# Mutating a minibinder against an autophagy-related protein

Target, a eukaryotic autophagy-related protein: MARTSFKMEHDLEKRQSESARIRDKYPDRIPVIVEKAGKTDVPEIDKKKYLVPADLTVGQFVYVVRKRIKLSPEKAIFVFVKNTLPPTASLMSAIYEENKDEDGFLYMTYSGENTFGSA

Starting binder, 66 residues: PSLYERRLYIDYLDILINGPVPSWDKIDEKEFERKIKELEKKYGKDAEKYIRILREEFEKLKRQFQ

The site spanned strands and flanking helices of the target. Binder helix 1 lay across target P53, L56, Y63 and V64, with its acidic residues near target K67 and R68. From a loop, binder W24 reached among target I22, K49, L51 and F105, while binder helix 3 faced target K25, Y26, D28 and R29.

All structures and effects here came from computing and comparing complexes, and none was measured. Each step mutated the best design so far, called the parent.

## Helix 1 and its neighbours

With L13M and L61Q, the binder was predicted to rank far below its parent, the starting design. Binder M13 still met target L56 and Q60, but binder Q61 touched only target Y26, where leucine had also covered target R29. Binder I17 lost its backbone hydrogen bond to that arginine, and binder W24 left target Y50. Disturbance around the arginine was a plausible cause, though neither mutation was tested alone.

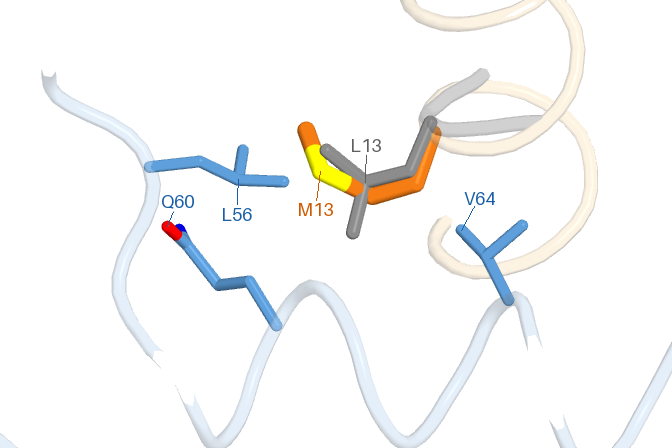
L13M beside target L56, Q60 and V64, with the old side chain gray, the new one orange and target residues blue. Only one of the repeated predictions is pictured each time, with dashes for its possible hydrogen bonds; some don't hold up in repeat predictions, and the text doesn't count them.

The predicted effect of Y9L was favorable for binding, and this variant became the parent. Binder Y9 had hydrogen-bonded to target Q60, whereas leucine found no lasting partner. That bond was apparently dispensable, but the contacts did not explain the gain.

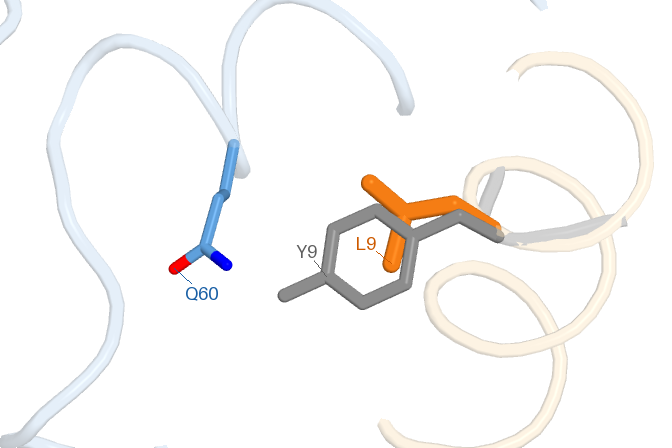
Y9L near target Q60.

Assessing N18L with W24Y suggested much poorer predicted binding. Binder N18 had hydrogen-bonded to target K47 and rested against target Y50 and R68; leucine kept none of this. Binder Y24 stayed in the tryptophan's pocket and bonded to the backbone of target Y50, but no longer packed against that residue or target E18. Either the lost polar group or the smaller ring could have been responsible.

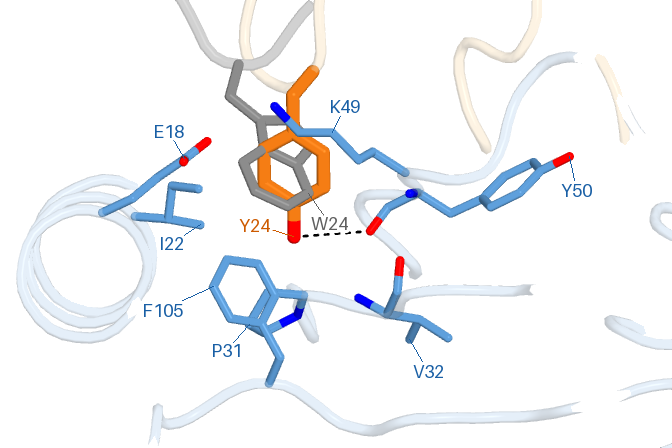
W24Y among target E18, I22, K49, Y50 and F105.

For variant I10E with N18Y, modelled affinity fell sharply relative to the parent. Binder position 10 kept target Y63 but released target K67, which also lost its salt bridge to binder D14. Binder Y18 lay against target K47, Y50 and R68 without the asparagine's hydrogen bond. A new contact between binder L13 and target Y63 evidently did not compensate.

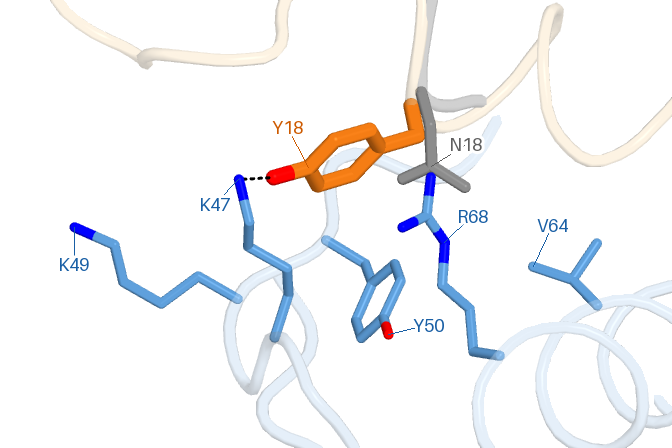
N18Y beside target K47, Y50 and R68.

A quick pass on I10T with I27P predicted better binding, and both were carried forward. Threonine, branched like isoleucine, preserved the contacts with target Y63 and K67. Binder P27 grazed target Y26, where isoleucine had made no consistent contact. Binder D25 gained a backbone hydrogen bond to that tyrosine, and binder L9 reached target Y63. Proline may have steadied the loop, but its contribution was not isolated.

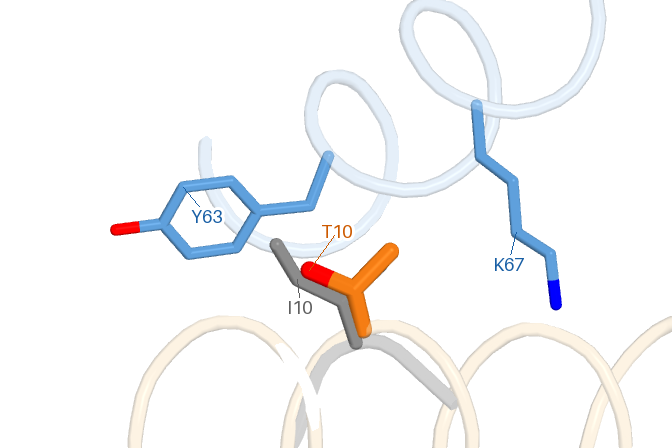
I10T beside target Y63 and K67.

## The central patch and the adjoining loop

With L16A and Q64M, the binder likely ranked far below the parent. Alanine retained the backbone hydrogen bond to target R29 but lost the leucine's contact with target P53. Binder position 64 exchanged packing against target Y26 for glancing contacts with target K25, P27 and D28. Binder E57 also lost its salt bridge to target R29, suggesting a looser fit for both helices.

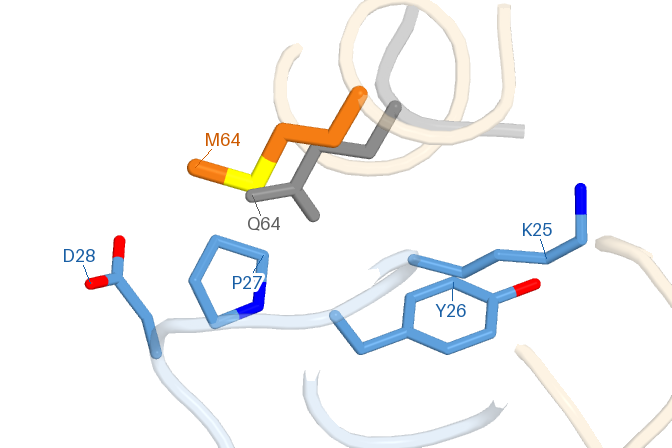
Q64M near target K25, Y26, P27 and D28.

The computed effect of I17V with D25E was favorable, and the pair entered the parent. Valine kept the backbone bond to target R29 and the contact with target Y50, trading target L56, F61 and V64 for V52. Glutamate kept the salt bridge to target R21 and the backbone bond to target Y26, while leaving target I22 and no longer sitting close to the acidic target E18. Better seating on the strand, less repulsion, or both may have helped.

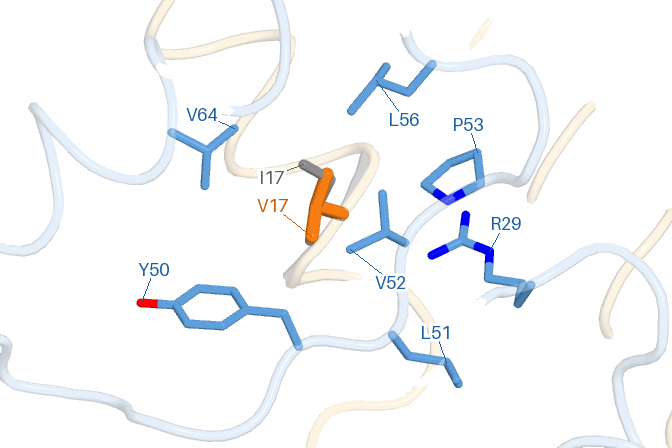
I17V among target R29, Y50, V52, L56 and V64.

Modelling P22R with E57Y suggested much poorer binding. Neither residue at binder position 22 engaged the target consistently. Binder Y57 leaned on target R29 and P53, but a neutral ring could not reproduce the glutamate's salt bridge. Binder V17 also shifted from target Y50 and V52 to V64. The lost charge pair was one possible cause, and a loop loosened by removing proline was another.

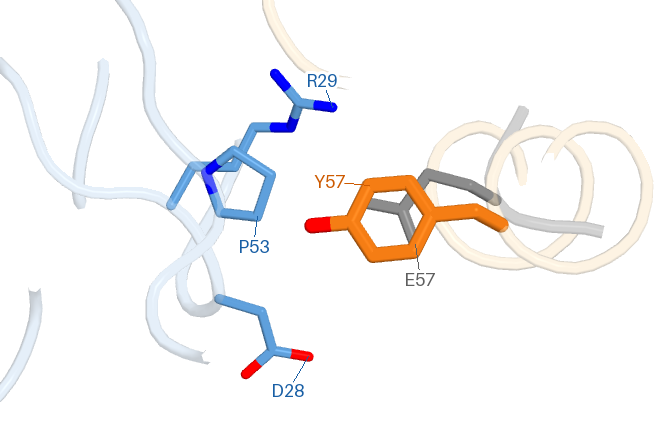
E57Y beside target D28, R29 and P53.

Variant E25D with K49I had lower predicted affinity than the parent. Aspartate kept the bonds to target R21 and Y26 and regained target I22, but again brought its charge close to target E18. Binder position 49 had no stable target partner before or after. Repulsion may have contributed, although an indirect effect of K49I remained possible.

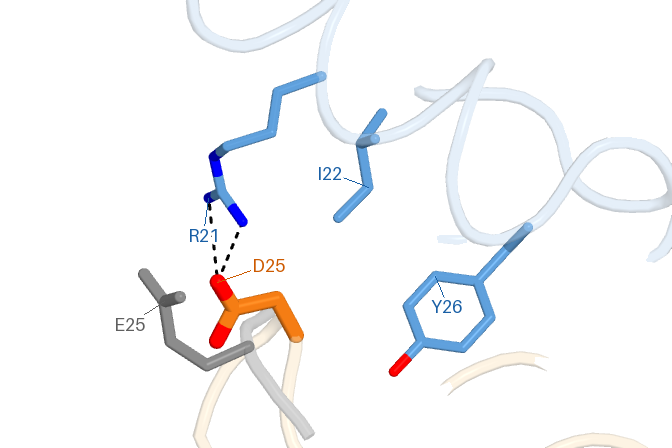
E25D beside target R21, I22 and Y26.

On a quick pass, E57Q with F65Y seemed to hurt predicted binding. Glutamine only brushed target R29, where glutamate had formed a salt bridge. Binder Y65 covered target K25 and Y26 as phenylalanine had. This pointed to the missing charge, in line with the E57Y step, though both times a second mutation was present.

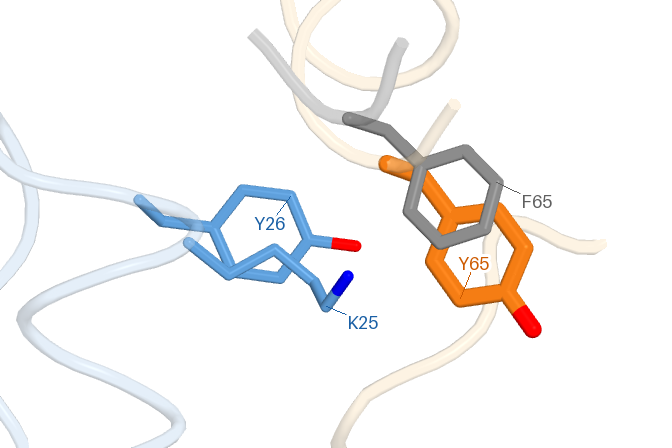
F65Y beside target K25 and Y26.

## Along helix 1

With Y12N alone, the binder was expected to rank far below the parent. Binder Y12 had made no persistent contact with the target, and the asparagine variant could not be placed reliably, so contacts offered no explanation. The tyrosine may have supported the binder's own fold, and asparagine is generally a poor helix former.

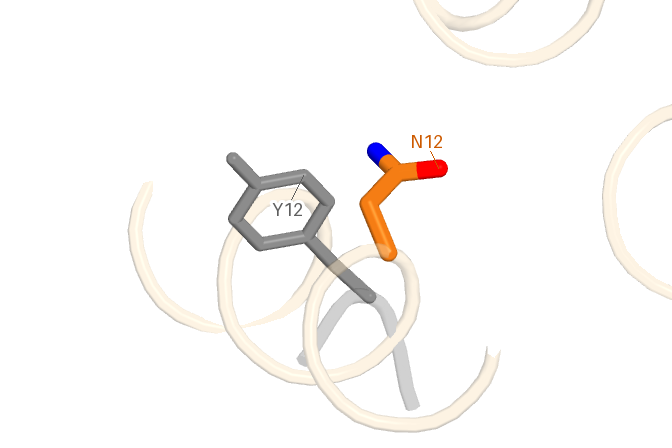
Y12N, with no target residue near enough to be drawn.

The modelled effect of D11Y with L16Y was unfavorable for binding. Binder Y11 lay against target K67 in place of a salt bridge. Binder Y16 retained target R29 and P53, adding contact with target L56 and a hydrogen bond to target D55, while binder V17 slid from target V52 to P53. The extra contacts perhaps failed to offset the lost charge or the altered seating.

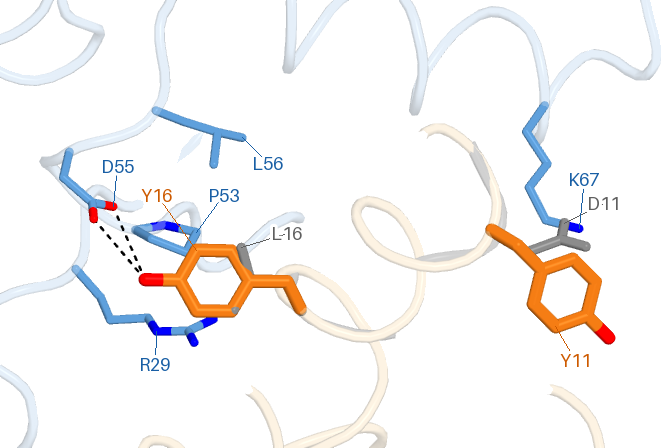
L16Y and D11Y with target R29, P53, D55, L56 and K67.

Evaluating V17L with Q64E suggested far weaker predicted binding. Leucine reached target V52, P53, F61 and V64 but lost the backbone bond to target R29 that both valine and isoleucine had made. Binder E64 gave up the glutamine's hydrogen bond to target D28, and binder F65 left target K25. Branching close to the backbone may have suited position 17, though the new acid could also have been costly.

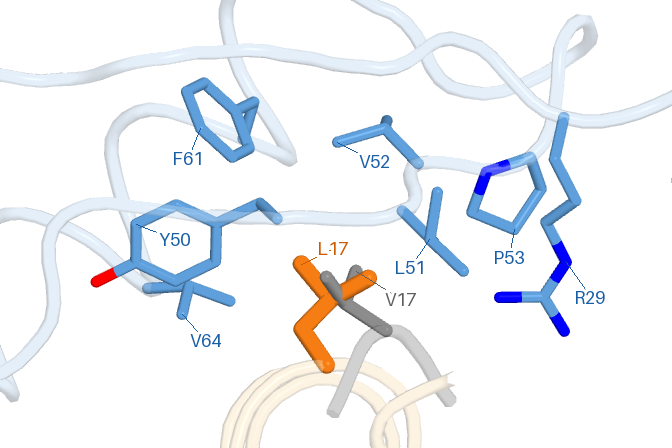
V17L among target R29, V52, P53, F61 and V64.

## The loop beside target R21

For variant E25P, computed affinity roughly matched the parent, which was retained. Proline lost the salt bridge to target R21 but kept the backbone bond to target Y26. Binder W24 lost its backbone bond to target R21 and its contact with target Y50, while binder V21 gained target L51. The salt bridge seemed either unimportant or offset by new packing.

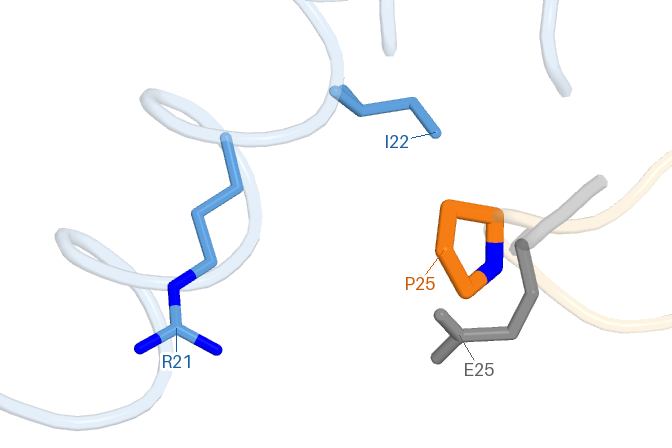
E25P near target R21 and I22.

A quick pass on E25N predicted little change in binding, and the parent stayed. Asparagine likewise kept the backbone bond to target Y26 and dropped the salt bridge, this time with no changes elsewhere. That was cleaner evidence that pairing with the charge of target R21 contributed little.

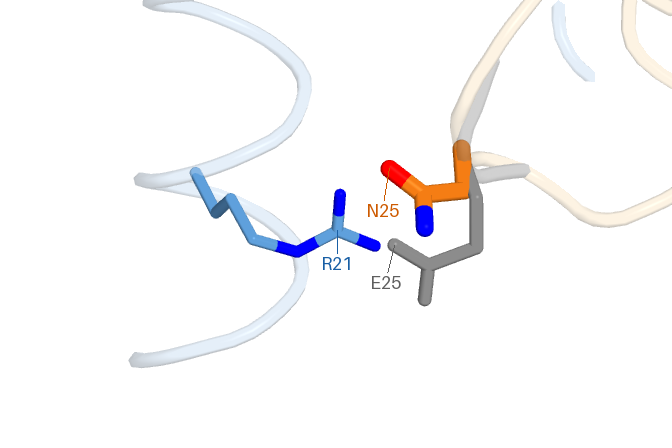
E25N near target R21.

## The helical faces and their rim

With L16T and L61F, the binder likely ranked well below the parent, a large drop. Threonine, like alanine earlier, kept its backbone bond but lost target P53. Phenylalanine, like glutamine earlier, kept target Y26 but lost target R29, and binder V17 lost its backbone bond to that arginine. The salt bridge from binder D14 to target K67 also broke. The recurring losses suggested that both leucines helped seat the binder.

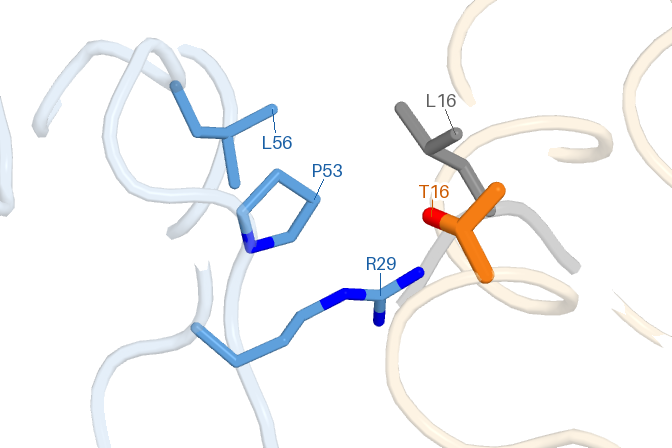
L16T beside target R29, P53 and L56.

The predicted effect of L13Q was unfavorable for binding. Glutamine still touched target Q60 but lost target Y63, which also parted from binder L9 and met binder R6 instead. As a lone mutation, this supported a preference for leucine over a polar amide here, probably for covering the aromatic ring.

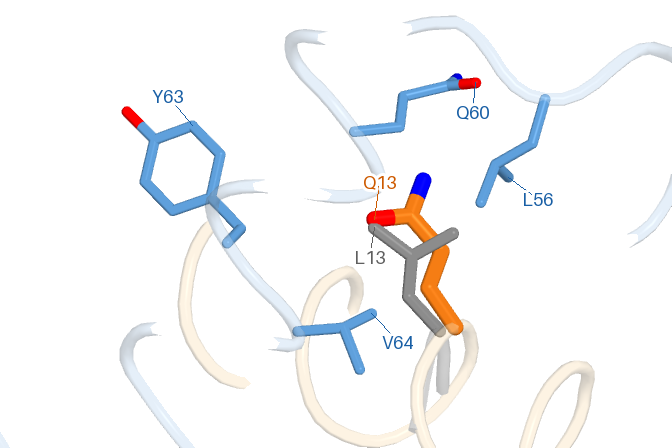
L13Q among target L56, Q60, Y63 and V64.

Modelling E25D with Q64E suggested poorer binding. Binder D25 kept the bonds to target R21 and Y26 and added target I22, this time without a close approach to target E18. Binder E64 rested on target Y26 but placed a negative charge beside target D28, formerly a hydrogen-bond partner. Repulsion there was plausible, but the two mutations could not be separated.

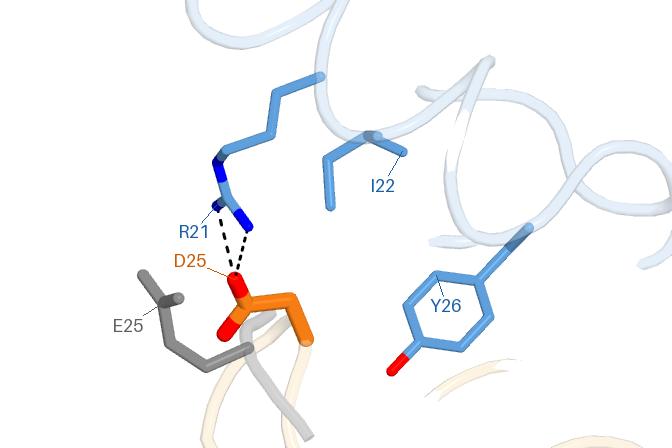
E25D with target R21, I22 and Y26.

Variant T10Y with V21T showed decreased predicted affinity relative to the parent. Binder Y10 kept target Y63 but lost target K67, and the bridge from binder D14 to that lysine broke, as in the I10E step. Binder T21 only skimmed target Y26, K47 and L51, where valine had sat against the tyrosine. Either loss could have mattered.

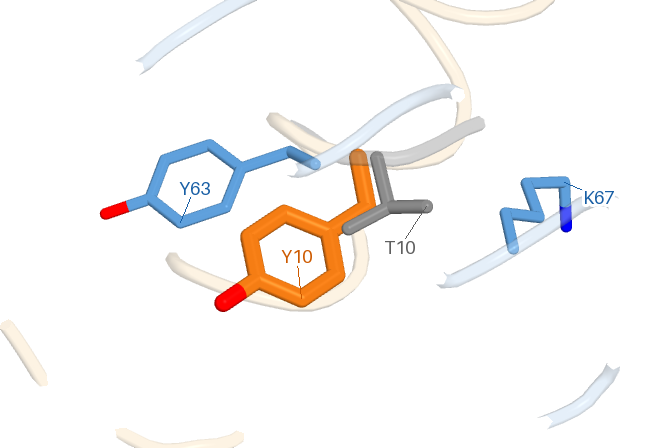
T10Y beside target Y63 and K67.

## The whole interface

The best design carried Y9L, I10T, I17V, D25E and I27P. It was predicted to bind far better than the start, with a confidently modelled interface.

Final binder: PSLYERRLLTDYLDILVNGPVPSWEKPDEKEFERKIKELEKKYGKDAEKYIRILREEFEKLKRQFQ

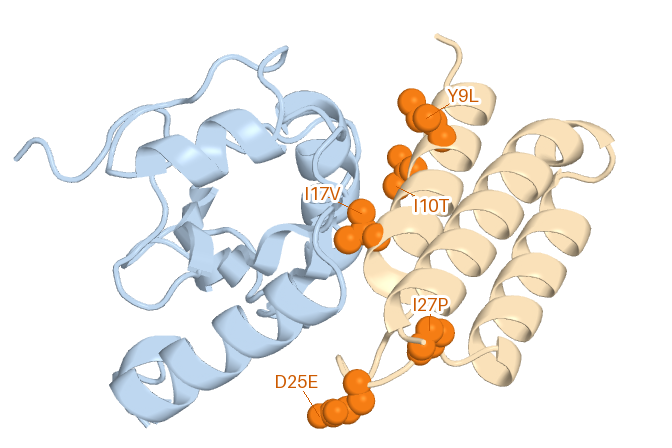
The final complex, with the target pale blue, the binder pale orange and side chains that differ from the start as orange spheres.

The predictions favored a binder built around target R29: backbone hydrogen bonds from binder positions 16 and 17, an acid at 57 and a leucine at 61. Binder position 16 did best as a leucine reaching target P53, and position 17 as a β-branched hydrophobic residue. Further along helix 1, they favored leucines at binder positions 9 and 13 against target Y63, a compact branched residue at 10, acids at 11 and 14 facing the basic patch of target K67 and R68, and asparagine at 18.

Elsewhere, the favored binder had tryptophan at 24 in the pocket by target I22 and F105, proline at 27, and a neutral amide at 64 beside target D28. Binder position 25 accepted glutamate, asparagine or proline, all of which kept the backbone bond to target Y26.

The predictions argued against aspartate at binder position 25, an acid at 64, glutamine at 13, and exchanging the acids at 11 or 57 for aromatic bulk. They also warned against treating binder Y12 as expendable merely because it lacked target contacts. Most of these preferences came from paired mutations, and only those at binder positions 9, 12 and 13, along with the tolerance at 25, rested on single changes.